# Side-chain changes in an antibody Fv against a peptidase A2 domain protein

The target is a peptidase A2 domain-containing protein from Chloroflexota, possibly a single domain of it.

Target sequence: MFHYDTQVMPPAPVVKTQVINPLTEETSHLPGKLDTGAAMTVIPREIVTALHLEQMGDVLCQGYDGVETPRPLYYVALEVTGYHISMVEVTTSPRRDVLLGRDVLNHFILTLNGKDLTFELQDP

The site combines a helical patch around Arg45 and Glu46, strand residues including Pro31 and Arg71, and loops carrying Asp5 to Val8, Tyr64, and Pro94 to Arg96.

Starting Fv: VH: EVQLVESGPSLVKPSQTLSLTCSVTGDSLSDNAINWIRKFPGNKLEFMGYIHNSGTTFYKPSLKSRISITRDTSKNQYFLQLNSVTAEDTATYYCAREVLYGLLDTIAFAYWGQGTSVTVSS VL: DIQMTQTTSSLSASLGDGITISCRASQDISKYLNWYQQKPDGTVKLLIYYASNLQSGVPSRFSGSGSGTDYSLTISNLEQEDIATYFCQQIKLFPSTFGGGTKLEIK

Binder residues are labelled HC (heavy chain) or LC (light chain), and unlabelled residues belong to the target. Numbering is sequential along each chain. However plausible, all structures and binding effects here are predictions, not measurements. Each mutant is built on the incumbent, the best design so far.

## LC L93N and F94Y

In CDR-L3, LC Leu93 hydrogen-bonds to Arg45 through its backbone, and LC Phe94 rests against Glu46. The pair of changes is expected to improve binding and is kept.

LC Asn93 retains the backbone bond, while LC Tyr94 covers both Arg45 and Glu46. That broader packing may outweigh the loss of HC Asn53's bond to Gln7 and HC Asp105's packing on Ser93.

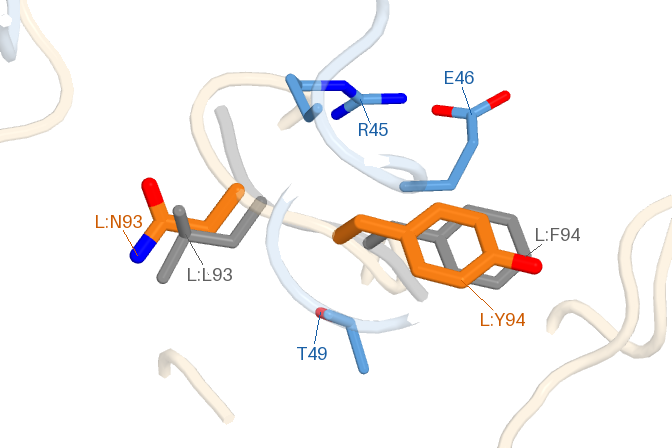
LC F94Y and L93N near Arg45, Glu46 and Thr49, with old side chains gray, new ones orange and target residues blue. Here and below, any dashes link polar atoms that lie close in one sampled model; a bond that most other predictions lack is treated as absent in the text.

## HC Y50V and L103F, LC Y32W and N93F

HC Tyr50 bonds to Glu46 and packs against it and Arg96. HC Leu103 touches Tyr64, LC Tyr32 contacts Arg71 and Pro94, and LC Asn93 holds Arg45. Honestly, this mutant looks like a big step backward in predicted binding.

No reliable pose emerges. Valine lacks tyrosine's reach and hydroxyl, but any of the changes could be responsible.

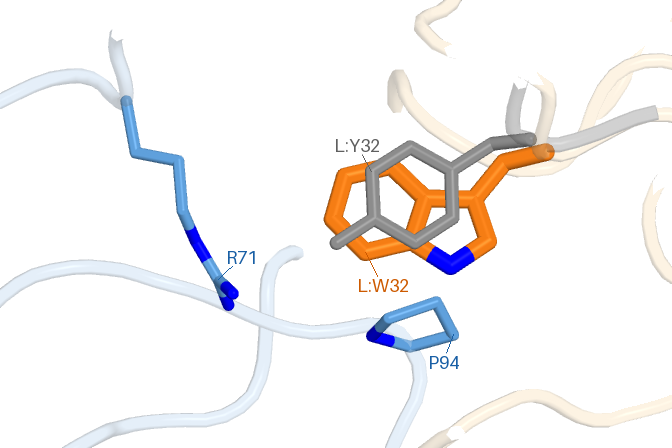
LC Y32W beside Arg71 and Pro94.

## HC Y50L, F58L and L103I, LC K92F

HC Tyr50 and HC Phe58 flank Glu46, the latter also touching Ile47. HC Leu103 meets Tyr64, and LC Lys92 grazes Arg45. This variant is predicted to engage the target far less strongly than the incumbent.

Its placement is uncertain. Removing both CDR-H2 rings plausibly strips away the flat surfaces that fit the helix.

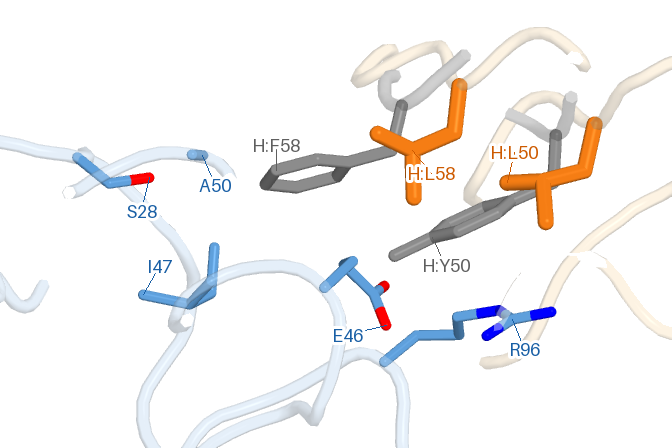
HC F58L and Y50L near Glu46, Ile47 and Arg96.

## LC I91N and Y94F

LC Ile91 packs on Pro94 and bonds to Arg45 through its backbone, while LC Tyr94 covers Arg45 and Glu46. These changes are expected to weaken binding.

LC Phe94 keeps the same partners. LC Asn91 adds a hydrogen bond to Arg45 but leaves Pro94, and HC Asp105 loses its salt bridge to Arg95. The extra bond seems a poor trade for nonpolar contact with proline.

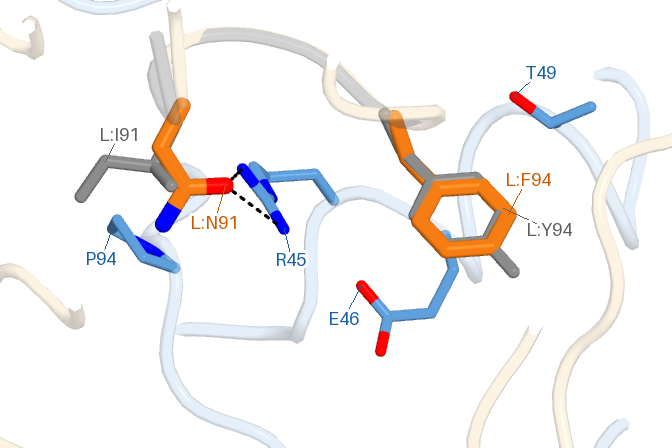
LC Y94F and I91N near Arg45, Glu46 and Pro94.

## HC L29D, S30D, S54D and L100T

HC Leu29 and HC Ser30 brush Gln7, HC Ser54 meets Pro31, and HC Leu100 lies against Arg95. The mutant looks like a large setback in the prediction.

HC Asp29 now touches Met9, and HC Asp54 and HC Thr100 keep their predecessors' partners, so the contacts hardly explain the drop. The new carboxylates find no salt bridges and may cost more to desolvate than they return.

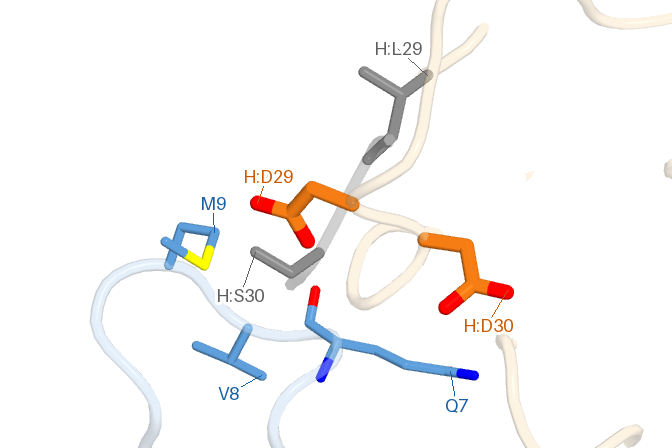
HC L29D and S30D beside Gln7, Val8 and Met9.

## HC T56I, F58Y and L103E, LC Y32F

HC Thr56 skims His29 to Pro31, HC Phe58 covers Glu46 and Ile47, and HC Leu103 touches Tyr64. LC Tyr32 packs on Pro94 and bonds to Arg71. Modelled engagement is far weaker than the incumbent's.

There is no dependable pose to inspect. Phenylalanine cannot keep the hydroxyl bond to Arg71, but that is only one candidate cause.

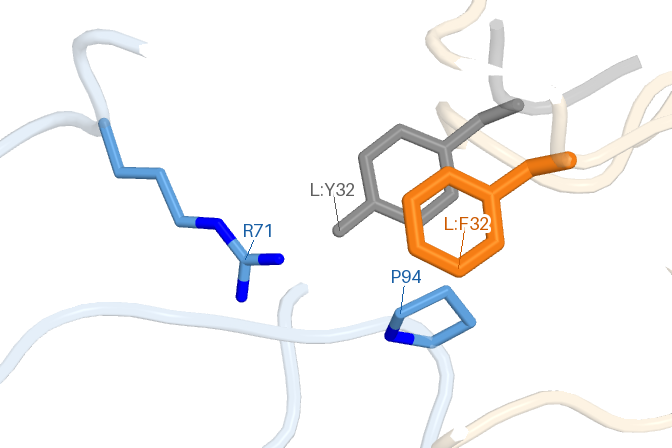
LC Y32F beside Arg71 and Pro94.

## HC L29E, L100K and D105E, LC N93H

In CDR-H3, HC Asp105 pairs with Arg71 and Arg95 and bonds to Ser93, while HC Leu100 packs on Arg95. HC Leu29 grazes Gln7, and LC Asn93 holds Arg45. The set is expected to weaken binding sharply.

The complex is not confidently modelled. Lysine could repel Arg95, and the longer glutamate could overshoot aspartate's partners.

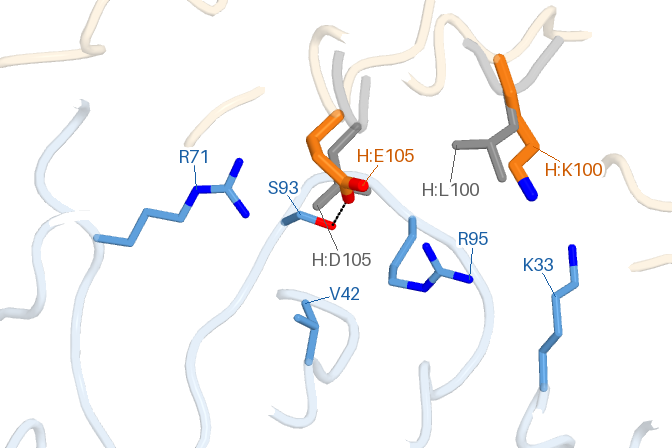
HC D105E and L100K near Arg71, Ser93 and Arg95.

## HC N53Y, LC N93D

HC Asn53, in CDR-H2, scarcely reaches Gln7, and LC Asn93 makes the backbone bond to Arg45. Honestly, this mutant looks like an improvement in predicted binding, and it becomes the incumbent.

HC Tyr53 bonds to Asp5 and packs along Asp5, Gln7 and Val8, apparently bridging a gap. LC Asp93 keeps the backbone bond, and its charge may suit Arg45. Neither change is tested alone.

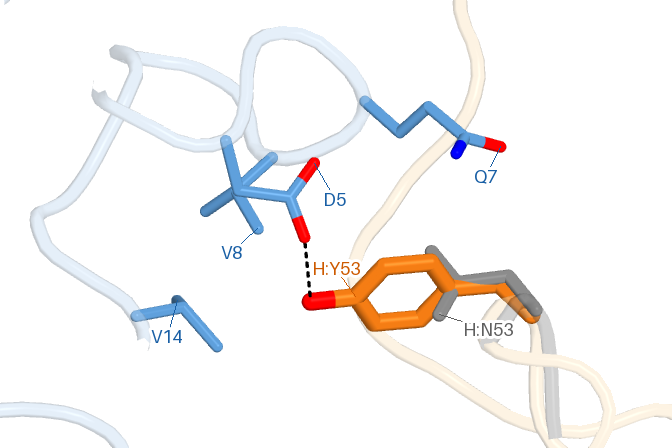
HC N53Y beside Asp5, Gln7 and Val8.

## LC I91Y and K92N

LC Ile91 contacts Pro94 and Arg45, which LC Lys92 only grazes. This variant is computed to engage the target much less strongly than the incumbent.

LC Tyr91 packs on Pro94 and Arg96 and bonds to the latter, while LC Asn92 bonds to Arg45. However, the backbone bonds from LC positions 91 and 93 to Arg45 disappear, and HC Ile107 leaves Pro94. With HC Thr56 gaining contacts to His29 and Leu30, this suggests an unfavorable shift in pose.

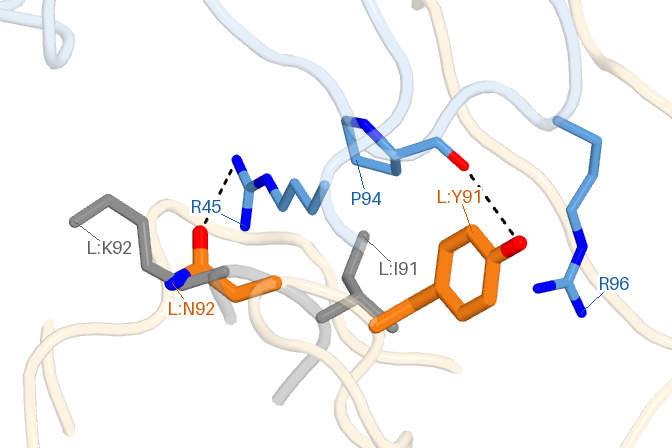
LC I91Y and K92N near Arg45, Pro94 and Arg96.

## HC Y53S and I107R, LC K92L and D93N

HC Tyr53 covers the Asp5 loop, HC Ile107 touches Pro94, and LC Lys92 and LC Asp93 sit by Arg45. These changes are expected to weaken binding greatly.

No convincing pose results. Serine probably falls short of Asp5, and arginine brings positive charge near Arg95 and Arg96.

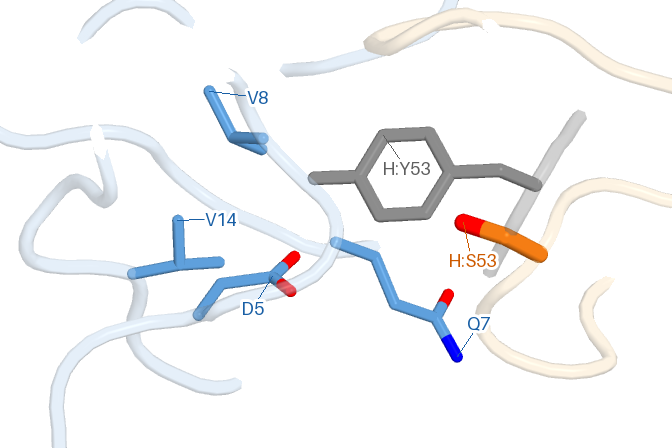
HC Y53S beside Asp5, Gln7 and Val8.

## HC G102E, LC Y32R, I91Y and K92N

HC Gly102 has no lasting contact. LC Tyr32 and LC Ile91 pack on Pro94, and the latter bonds to Arg45, which LC Lys92 brushes. The mutant looks like a predicted improvement, and all its changes carry forward.

HC Glu102 forms a salt bridge with Arg95 as HC Asp105 gives up its own, and HC Ile107 gains Arg96. This time LC Tyr91 preserves both of isoleucine's contacts, while LC Asn92 stays peripheral. LC Arg32 sits near the like-charged Arg71, which offers no obvious benefit. Since LC I91Y and K92N fare badly by themselves, HC G102E, LC Y32R or both evidently alter their effect.

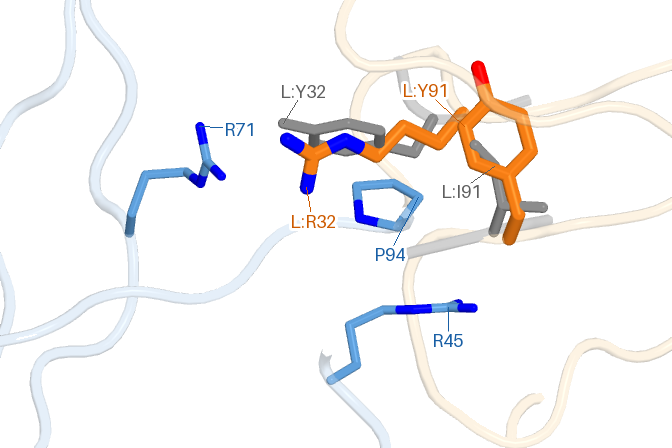
LC I91Y and Y32R near Arg45, Arg71 and Pro94.

## HC L103E, LC Y94F

HC Leu103 rests on Tyr64, and LC Tyr94 on Arg45 and Glu46. This variant is predicted to engage the target about as strongly as the incumbent, which stays.

HC Glu103 makes little contact with Tyr64, while LC Phe94 packs as before. Unless the effects cancel, neither the leucine nor the hydroxyl matters much, which points toward LC I91N in the earlier pairing with LC Y94F.

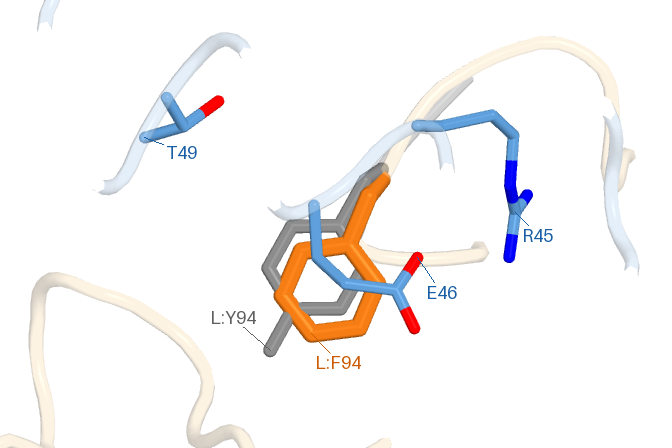
LC Y94F beside Arg45, Glu46 and Thr49.

## HC Y53G, LC Y94P

HC Tyr53 holds Asp5 and Gln7, and LC Tyr94 covers Arg45 and Glu46. The pair is expected to weaken binding severely.

HC Gly53 loses hold of the loop. LC Pro94 still touches the helix, but the bonds from HC Tyr50 to Glu46 and LC Tyr91 to Arg45 vanish. HC Phe58 leaves Ile47, and LC Arg32 presses against Arg45. Proline may distort CDR-L3 just as glycine removes an anchor.

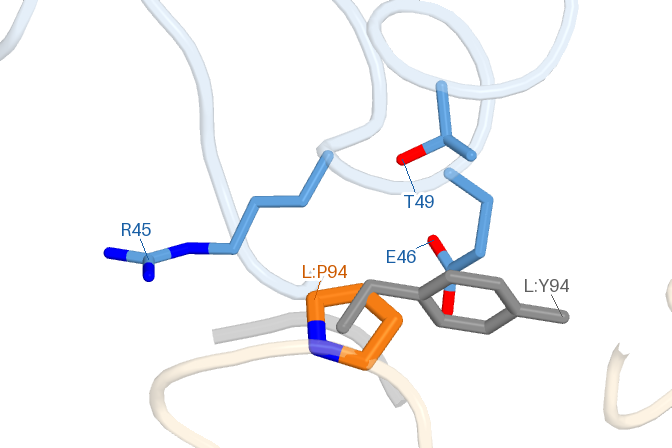
LC Y94P beside Arg45, Glu46 and Thr49.

## HC F58M and L100Q

HC Phe58 spans Glu46 and Ile47, and HC Leu100 packs on Arg95. Honestly, this mutant looks like a step backward in predicted binding.

HC Met58 keeps only Glu46, HC Gln100 has no steady partner, and HC Glu102 loses its salt bridge. Leucine may help position Arg95 for that pairing.

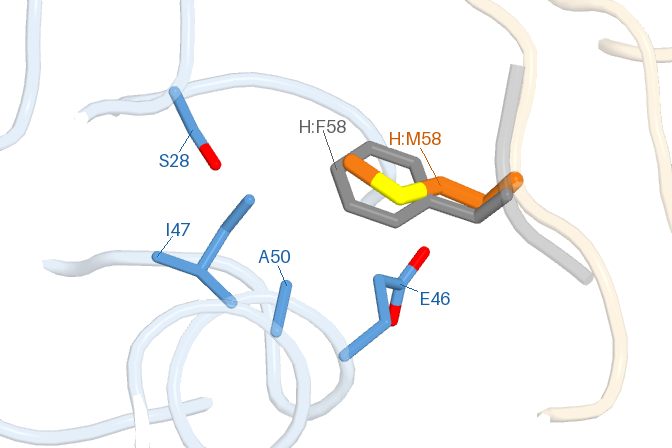
HC F58M near Glu46, Ile47 and Ala50.

## The final design and what the target wants

The best design carries HC N53Y and G102E with LC Y32R, I91Y, K92N, L93D and F94Y. It is predicted to bind far better than the start, with a confidently modelled interface.

Final Fv: VH: EVQLVESGPSLVKPSQTLSLTCSVTGDSLSDNAINWIRKFPGNKLEFMGYIHYSGTTFYKPSLKSRISITRDTSKNQYFLQLNSVTAEDTATYYCAREVLYELLDTIAFAYWGQGTSVTVSS VL: DIQMTQTTSSLSASLGDGITISCRASQDISKRLNWYQQKPDGTVKLLIYYASNLQSGVPSRFSGSGSGTDYSLTISNLEQEDIATYFCQQYNDYPSTFGGGTKLEIK

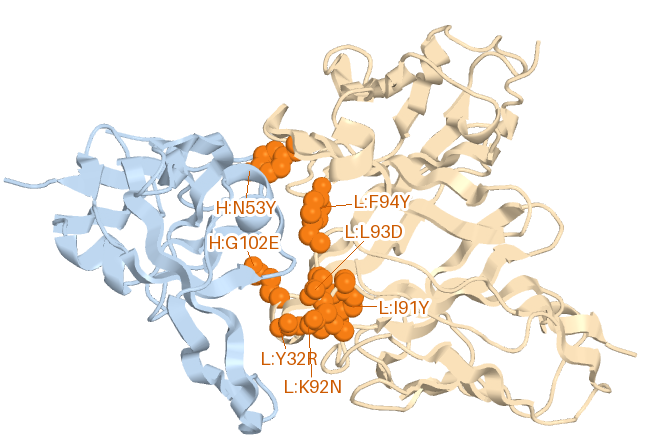
The final complex, with the target pale blue, the binder pale orange and side chains that differ from the start as orange spheres.

Although every mutant combines changes, the predictions favor acids facing the target's arginines: HC Glu98 at Arg96, HC Glu102 at Arg95 and HC Asp105 at Arg71. They favor nonpolar support alongside, with HC Leu100 on Arg95, and HC Ile107 and LC Tyr91 on Pro94.

Aromatic rings suit the helix, at HC Tyr50, HC Phe58 and LC position 94, while HC Tyr53 reaches the Asp5 loop. LC positions 91 and 93 should keep their backbone bonds to Arg45. HC position 103 appears more forgiving.

The predictions argue against replacing those rings with smaller side chains, placing positive charge at HC positions 100 or 107, and adding acids that have no basic partner around HC positions 29, 30 and 54.